# Minibinder variants against holo-[acyl-carrier-protein] synthase

The target is holo-[acyl-carrier-protein] synthase from Filifactor alocis.

Target sequence: MVKGVGVDIVSIKRMSNLCSKHPRTIDRLFTEKEKYYFKQKNNSIETIASFFAVKESVAKALGTGFVGFSMKDIEIFHDSYGKPYVTLYSNARMALEEKEISYVHISISHERDNAIAFCVME

Starting binder, the first working design: MAINDDDFEERFDKELKKMSGFALRELMRRILSGKDDSDSHEEYFKILDEVKAEDEEIQKKLKK

Structure prediction before any mutation:
């Protein structure tokens, strides 16, 4: 049974401008492992925007609203086939367990102007 | 204005450090989902001030 869905769209141009003007913002949003992955992708703005969209999609799917967890409590990884998945920590993990969610599914797509991420929880 | 980029970055970063998780999330959503207009430091700080004011209002309601 689907227990939550979330979707988010992130402008790649606006992410590029934010990173250019305020590069330390990345340190506030992303874990060290995520930043390492960005570097392996030559700091691709598409990748950074996609990761932000995933975090937002997951938060929306949890339906947590004002639950106090950090953007870093939702961490994105890729499996050996390049498929994205997430691990939730701290208050985000507790929200997942409280809602008895067994699976979190992520899909990412992007084109020149936007990155989109979709999350289904069951 | 003769303010260098390091001064703006330091001010912005200090404000981000003080923000609740909710406020930071909302700030990023507005910056990243806005129109393709000017992305000046002034615009970013304008949005930051708006989000801070709204977050304060929400926190008051959550303590009822």
């Amino acid at each position: 049974m689907v227990k939550g869905v979330g979707v988010d769209i992130v402008s790649i141009k606006r992410m590029s401008n934010l990173c250019s003007k305020h590069p330390r913002t990345i340190d506030r949003l992303f874990t060290e492992k995520e930043k390492y992955y960005f570097k392996q992708k030559n700091n691709s703005i598409e990748t950074i925007a996609s990761f932000f969209a995933v975090k937002e999609s997951v938060a929306k799917a949890l339906g947590t609203g004002f639950v106090g967890f950090s953007m870093k409590d939702i961490e994105i990884f890729h499996d050996s086939y390049g498929k994205p998945y997430v691990t939730l920590y701290s208050n985000a993990r507790m929200a997942l367990e409280e809602k008895e969610i067994s699976y979190v599914h992520i899909s990412i797509s992007h084109e020149r102007d936007n990155a989109i991420a979709f999350c289904v929880m069951e | 204005m003769a303010i260098n980029d390091d001064d703006f970055e330091e001010r912005f970063d200090k404000e981000l450090k003080k923000m609740s998780g909710f406020a930071l999330r909302e700030l990023m959503r507005r910056i990243l989902s806005g129109k393709d207009d000017s992305d000046s430091h002034e615009e970013y700080f304008k949005i930051l001030d708006e989000v801070k004011a709204e977050d304060e209002e929400i926190q008051k309601k959550l303590k009822k």

Every structure and outcome here comes from a computational prediction, and no binding has been measured.

## 1. F12Q + Y44V

Binder Phe12 rests against target His22, while binder Tyr44 contacts target Leu18, Lys21 and His22 and hydrogen-bonds to the Leu18 backbone. What happens when both rings are replaced?

Prediction: The calculation strongly disfavors the variant and cannot place it reliably, so the working design stays. Glutamine and valine probably cover the His22 region poorly, though either edit could be responsible.

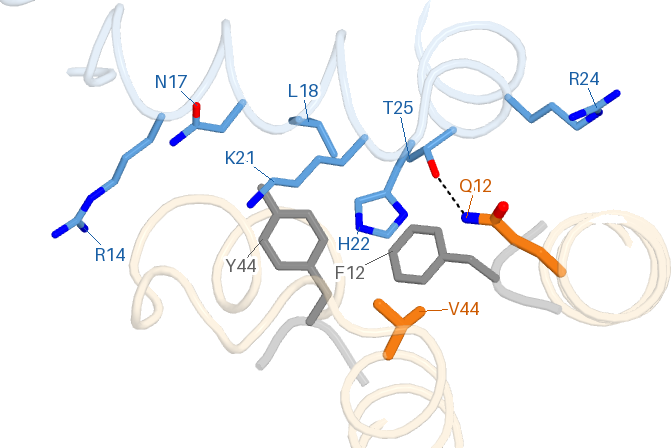
Y44V and F12Q near target Leu18, Lys21 and His22, with old side chains gray, new ones orange and target residues blue. Only one of the repeated predictions is pictured each time, with dashes for its possible hydrogen bonds; the text follows the consensus of the predictions, so the two can differ.

## 2. E9K + D39E

Binder Glu9 in helix 1 lies against target Pro23, and binder loop residue Asp39 hydrogen-bonds to target Asn17. How does a charge reversal fare alongside a longer acid?

Prediction: The calculation has no real preference, and neither edit is kept. Glu39 retains the Asn17 bond and forms a salt bridge with target Arg14, but binder Asp13 loses its bridge to target Arg28. The gain and loss may cancel.

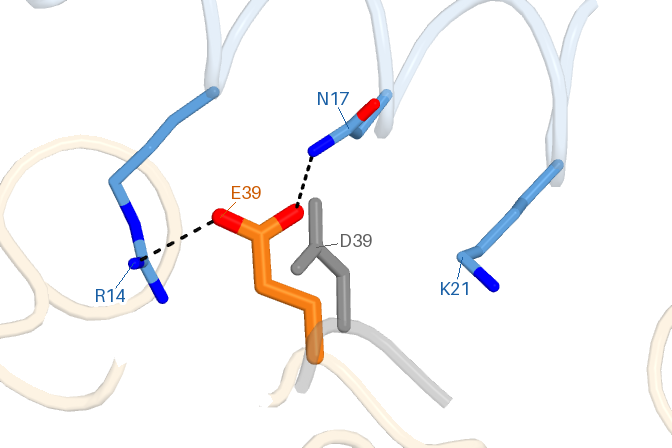
D39E beside target Arg14, Asn17 and Lys21.

## 3. R29K + G34E + H41T

Binder Arg29 grazes target Phe52 and Glu56, binder Gly34 makes a backbone hydrogen bond to target Arg14, and binder His41 leans on target Lys21. What does replacing all three do?

Prediction: The variant comes out about level and is set aside. Lys29 settles against Glu56, while Glu34 and Thr41 make only light contact. The original contacts at 34 and 41 seem dispensable in this combination.

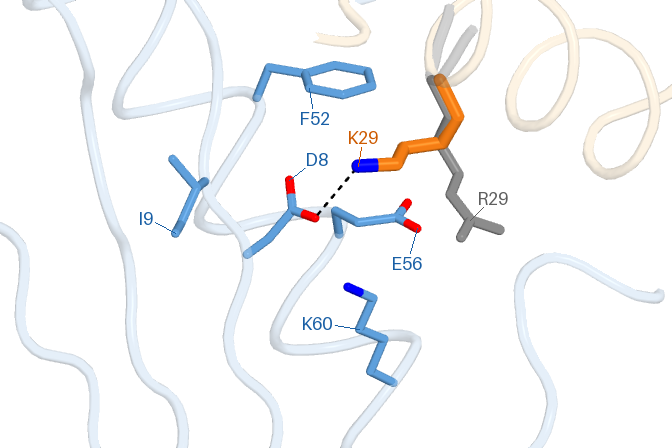
R29K near target Phe52, Glu56 and Lys60.

## 4. I31F + D36S + I58V

Binder Ile31 meets target Leu18, binder Asp36 brushes target Arg14, and binder Ile58 has no lasting contact. How does one larger side chain fare with two smaller ones?

Prediction: This set is disfavored by the calculation and dropped. Phe31 still meets Leu18 and Val58 reaches target Val67, but binder Leu32 loses target Val10 and binder Asp39 loses its bond to target Asn17. The binder may be shifting away from useful contacts.

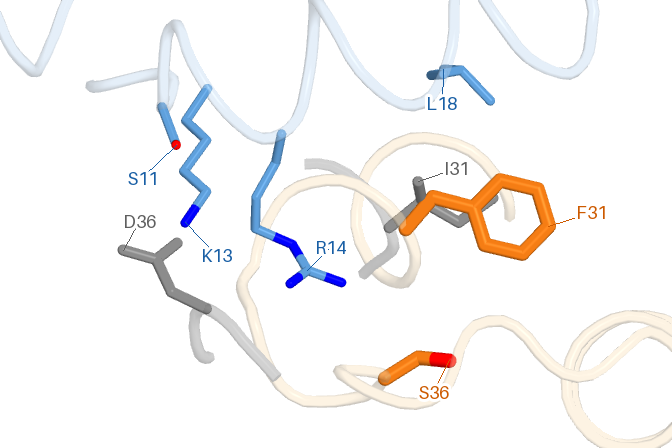
I31F and D36S near target Arg14 and Leu18.

## 5. G21P + S33H + D37A

In helix 2, binder Gly21 skims target Phe69 and binder Ser33 skims target Arg14. Binder Asp37, in the following loop, makes no regular contact. What follows from proline, histidine and alanine here?

Prediction: The variant is favored by the calculation and becomes the working design. Pro21 fits against target Phe69 and Ser70. His33 contacts target Val10 and hydrogen-bonds to target Asp8 and the Ile9 backbone, and binder Arg29 gains a salt bridge to target Glu56. Both ends of helix 2 appear better anchored, although no edit can be credited alone.

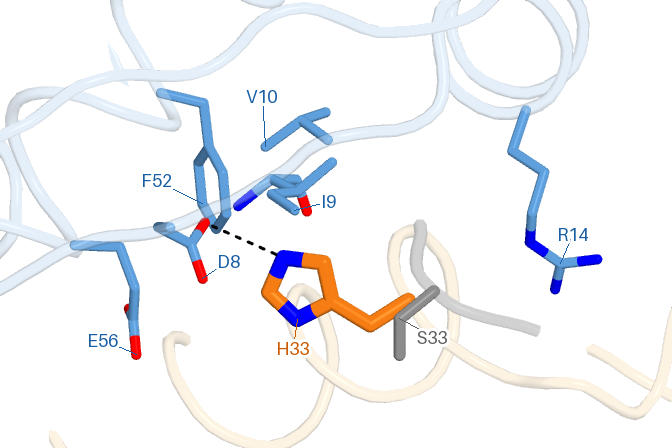
S33H beside target Asp8, Ile9 and Val10.

## 6. P21L + M28F

Binder Pro21 contacts target Phe69 and Ser70, and binder Met28 sits among target Thr25, Leu29 and Phe52. What is the effect of leucine and phenylalanine?

Prediction: The pair is heavily disfavored and discarded. Phe28 adds target Leu18, but Leu21 loses Phe69, and binder Leu16 and Leu24 lose target Thr25 and Leu29, respectively. A rigid ring may displace its neighbors where flexible methionine fits, or the loss of proline may matter.

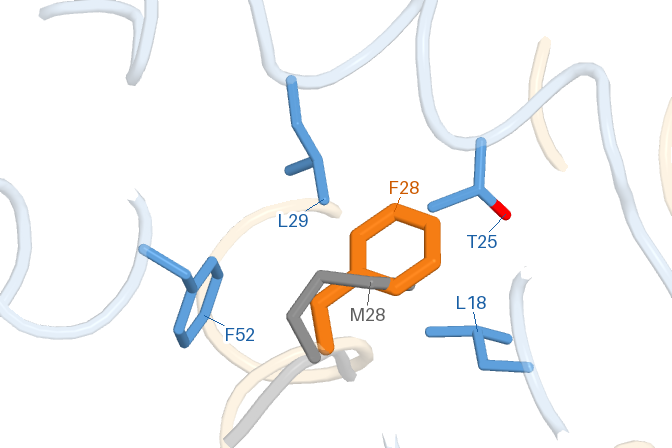
M28F among target Leu18, Thr25, Leu29 and Phe52.

## 7. E9N + G34Y

Binder Glu9 touches target Pro23, and binder Gly34 now only brushes target Arg14. How do an amide and an aromatic ring fare?

Prediction: The calculation strongly disfavors them and finds no dependable arrangement, so both are dropped. Glutamate was tolerated at 34, so losing glycine is an unlikely explanation by itself. Tyrosine's bulk or the edit at 9 could be the cause.

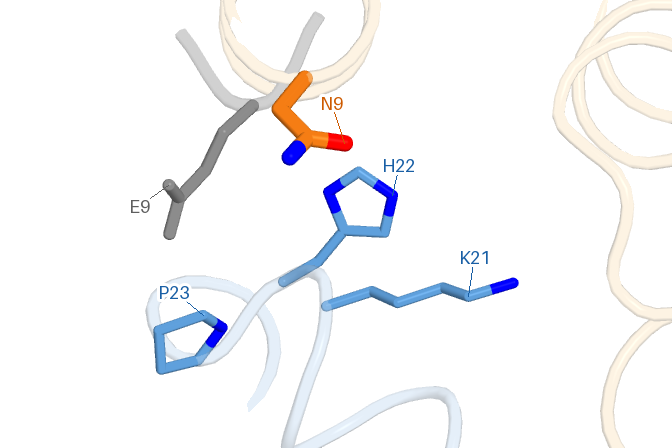
E9N near target Lys21, His22 and Pro23.

## 8. L16R + D39M

Binder Leu16 nestles against target Thr25 and Arg28, and binder Asp39 hydrogen-bonds to target Asn17. What if the first gains a charge and the second loses one?

Prediction: The variant is sharply disfavored, with no trustworthy binding mode, and is not kept. Arginine would put a positive charge beside Arg28, and methionine cannot replace the acid's hydrogen bonding. Either may contribute.

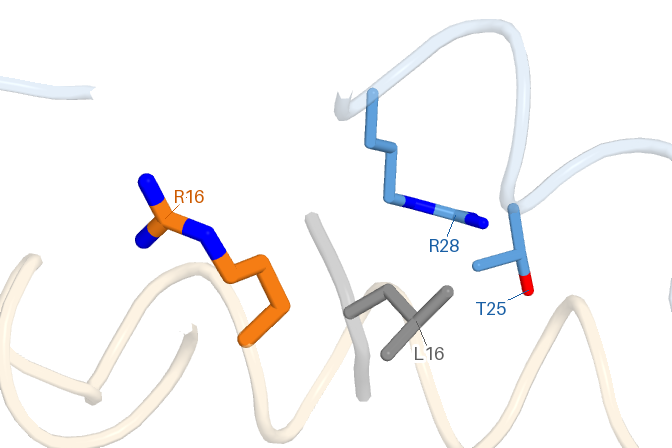
L16R beside target Thr25 and Arg28.

## 9. L16I + R30S + L32H

Binder Leu16 contacts target Thr25 and Arg28, binder Arg30 grazes target Arg14, and binder Leu32 lies among target Met15, Leu18 and Phe52. How does this trio of edits compare?

Prediction: It is strongly disfavored by the calculation, which leaves its placement uncertain. The working design stands. Polar histidine plausibly suits that greasy patch poorly, though the other edits may share the cost.

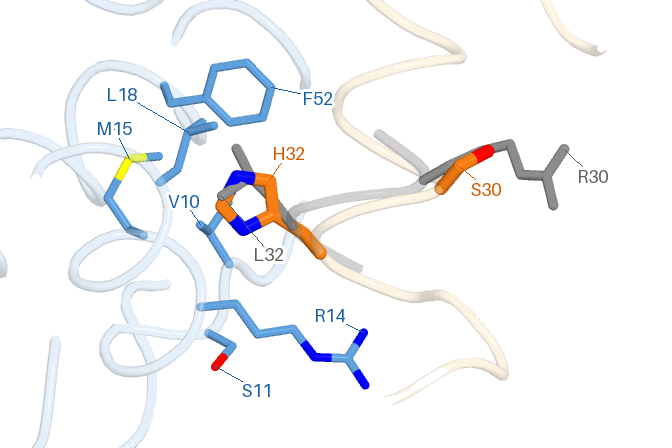
L32H and R30S near target Arg14, Met15, Leu18 and Phe52.

## 10. F8L + F12S

Binder Phe8 lightly touches target His22, and binder Phe12 presses against it. What happens with smaller side chains at both sites?

Prediction: The calculation disfavors the pair, and it is left behind. Leu8 loses contact, Ser12 only skims target His22 and Thr25, and binder Tyr44 loses target Leu18 and Lys21. As variant 1 also suggests, Phe12 may support an aromatic cluster around His22.

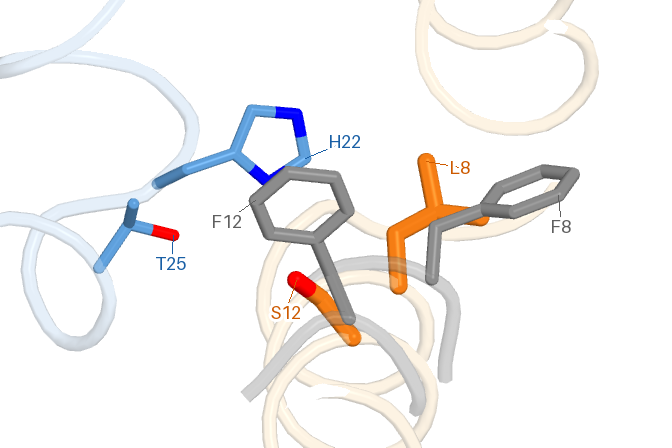
F12S and F8L near target His22 and Thr25.

## 11. E9M + H33R + Y44Q

Binder Glu9 meets target Pro23, binder His33 engages target Asp8, Ile9 and Val10, and binder Tyr44 covers target Leu18, Lys21 and His22. How do flexible side chains fare in their place?

Prediction: The variant is disfavored and not carried forward. Met9 moves to Lys21, Arg33 gives up the strand contacts and lies near positively charged target Lys60, and Gln44 trades broad packing for a hydrogen bond to His22. Repulsion and lost coverage are both plausible costs.

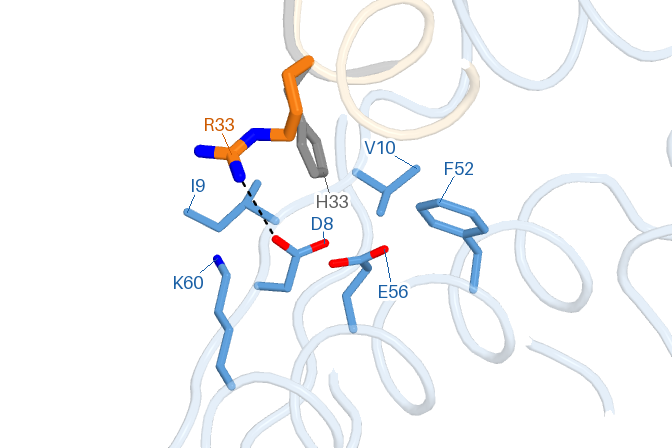
H33R near target Asp8, Ile9, Val10 and Lys60.

## 12. K17E + R30N + L32F

Binder Lys17 sits against like-charged target Arg28, binder Arg30 brushes target Arg14, and binder Leu32 contacts target Met15, Leu18 and Phe52. What comes of an acid, an amide and a ring?

Prediction: The calculation disfavors this set by a wide margin, and it is dropped. Phe32 adds target Val10 and Arg14, but binder Ile31 loses Leu18, Glu17 hardly reaches Arg28 and Asn30 loses contact. The ring may crowd its site, although Arg30 is also replaced both here and in variant 9.

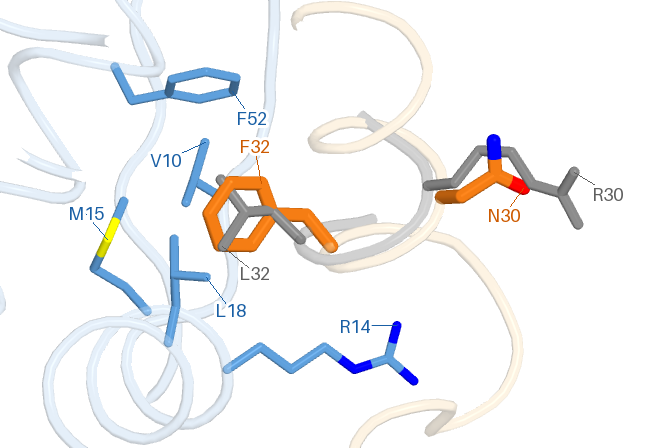
L32F and R30N near target Val10, Arg14, Met15, Leu18 and Phe52.

## 13. K17R + F22L

Binder Lys17 lies against target Arg28, and binder Phe22 skims target Phe66 and Val67. Do these conservative edits matter?

Prediction: The variant is neither favored nor disfavored, so the working design stays. Arg17 keeps the Arg28 contact and also nears target Arg24, while Leu22 loses touch. Preserving one charge and giving up a faint contact apparently changes little.

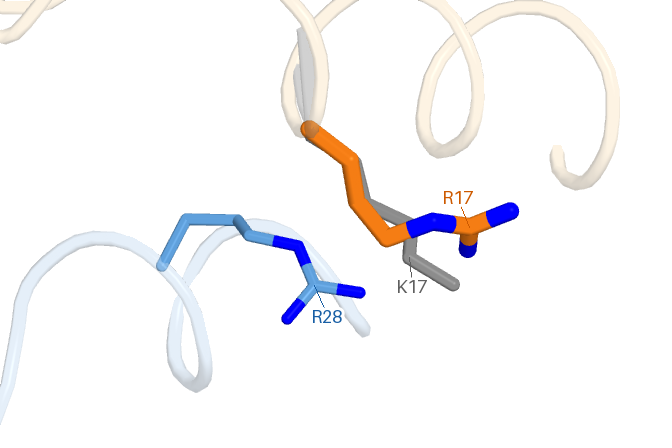
K17R beside target Arg28.

## 14. S38P + D39E

In the loop before helix 3, binder Ser38 has no stable contact and binder Asp39 hydrogen-bonds to target Asn17. How does the loop fare with proline and glutamate?

Prediction: The pair is strongly favored by the calculation and enters the working design. Binder Ala37 now rests on target Arg14, but Pro38 and Glu39 only graze Asn17, and the salt bridge from binder Arg29 to target Glu56 disappears. These contacts hardly explain the gain. Proline may stiffen the loop into a useful shape, since D39E in variant 2 brought no gain, though its background and partner edit differed.

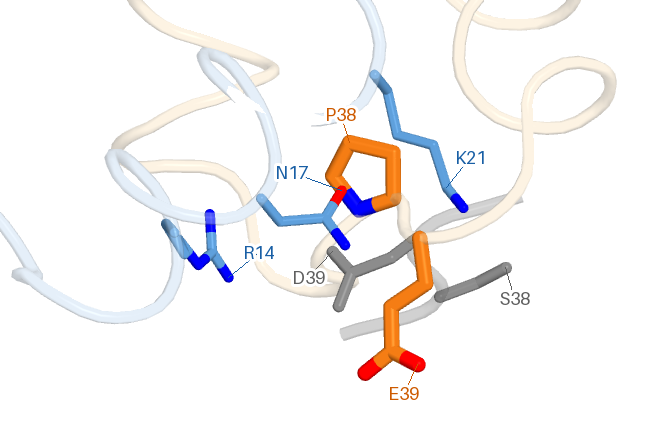
D39E and S38P near target Arg14, Asn17 and Lys21.

## 15. M19L + H41Y + I47V

Binder His41 leans on target Lys21, while binder Met19 and Ile47 make no consistent target contact. What do these three edits do together?

Prediction: They are heavily disfavored, and none is kept. Tyr41 hydrogen-bonds to target His22 and the Leu19 backbone to target Arg28, but helix 1 loses contacts with target Pro23, Arg24 and Arg28. The new bonds may come at the price of a displaced helix.

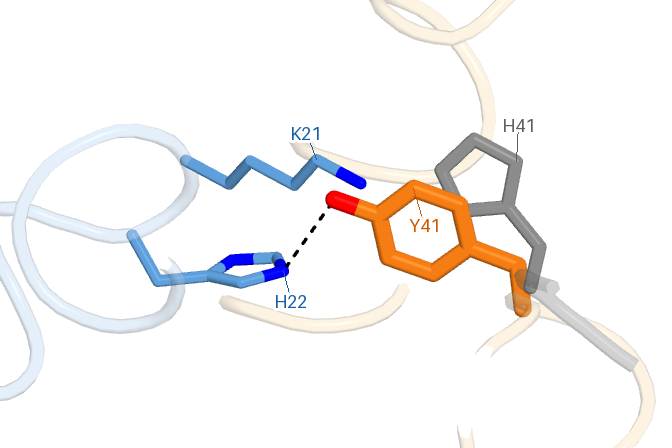
H41Y near target Lys21 and His22, with the old binder overlaid on the new pose.

## 16. D13T + F22L

Binder Asp13 lies against target Arg24, and binder Phe22 brushes target Val67. How do threonine and leucine compare?

Prediction: The calculation disfavors the variant, and it is set aside. Thr13 still meets Arg24, but binder Leu16 and Lys17 lose their packing with target Arg28. F22L was tolerated in variant 13, so suspicion falls on removing an acid near these arginines, without proof.

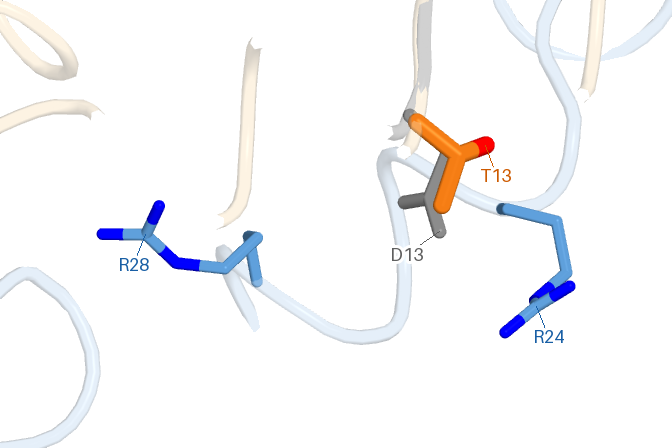
D13T near target Arg24 and Arg28.

## 17. E9F + H41Y

Binder Glu9 contacts target Pro23, and binder His41 contacts target Lys21. What is the effect of larger aromatic side chains at both?

Prediction: The pair is disfavored by the calculation and not adopted. Phe9 shifts to target His22 and Arg24, Tyr41 stays on Lys21, and binder Tyr44 loses His22. The new rings may disturb the existing fit around that histidine.

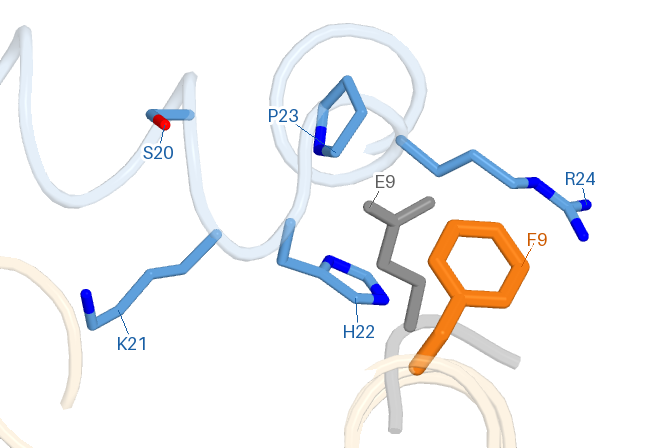
E9F near target His22, Pro23 and Arg24.

## 18. K17E + K61R

Binder Lys17 rests against target Arg28, and binder Lys61 makes no lasting contact. What does reversing the first charge while conserving the second do?

Prediction: The calculation is essentially indifferent, and the working design is unchanged. Glu17 forms a salt bridge with Arg28, and binder Asp13 forms one with target Arg24. Surface ion pairs may gain little over contact with water. The result also suggests that K17E alone does not explain variant 12.

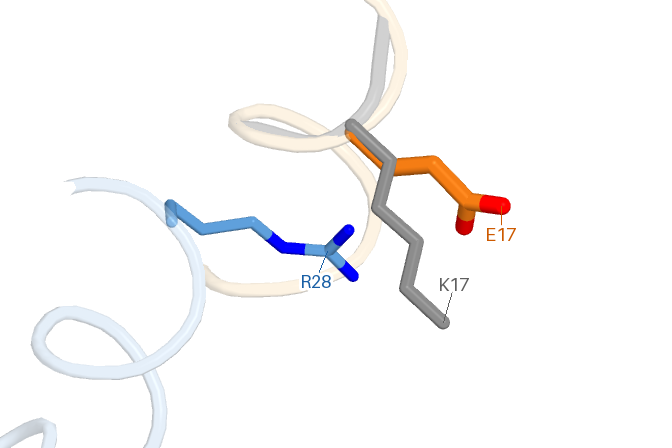
K17E beside target Arg28.

## 19. E9F + D36K + H41Y

Binder Glu9 touches target Pro23, binder Asp36 grazes target Arg14, and binder His41 touches target Lys21. How do the edits of variant 17 fare with a loop lysine added?

Prediction: This variant is neither favored nor disfavored, and is not kept. Phe9 contacts Lys21 and Pro23, while Tyr41 and binder Phe45 reach target His22. D36K, the only difference from variant 17, seems to offset that loss, but its faint contact with Arg14 does not explain why.

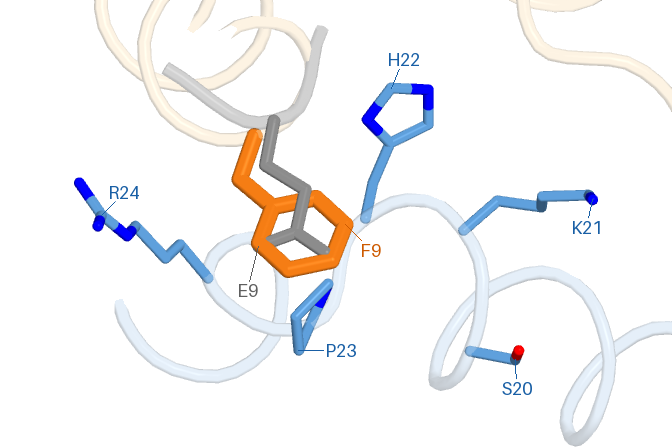
E9F near target Lys21, His22 and Pro23.

## What this target wants from a binder

The best design overall is variant 14, which carries G21P + S33H + D37A + S38P + D39E. The calculation strongly favors it over the start and models its interface with confidence.

Final sequence: MAINDDDFEERFDKELKKMSPFALRELMRRILHGKDAPESHEEYFKILDEVKAEDEEIQKKLKK

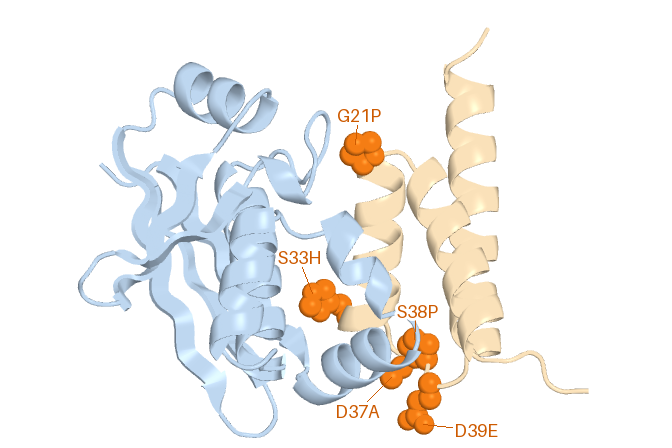
The whole final complex, with the target pale blue, the binder pale orange and side chains that differ from the start as orange spheres.

The predictions favor a nonpolar, non-aromatic core on helix 2, with binder Leu24, Met28, Ile31 and Leu32 covering target Met15, Leu18, Thr25, Leu29 and Phe52. At the ends of that helix, they favor binder Pro21 against target Phe69 and Ser70, and binder His33 hydrogen-bonding to the target strand at Asp8 and Ile9. Binder Arg25, never edited, retains a salt bridge to target Glu56.

Elsewhere, the predictions favor aromatic binder Phe12 and Tyr44 around target His22, binder Leu16 against target Thr25 and Arg28, and probably an acid at binder position 13 near target Arg24. The largest gain comes with binder Pro38 and Glu39, perhaps through loop shape. Binder position 17 tolerates either charge.

Because the edits come in groups, the warnings are inferences. The predictions argue against rings at binder positions 28, 31 and 32, smaller side chains at 12 and 44, arginine at 16 or 33, and new contacts gained by displacing existing ones.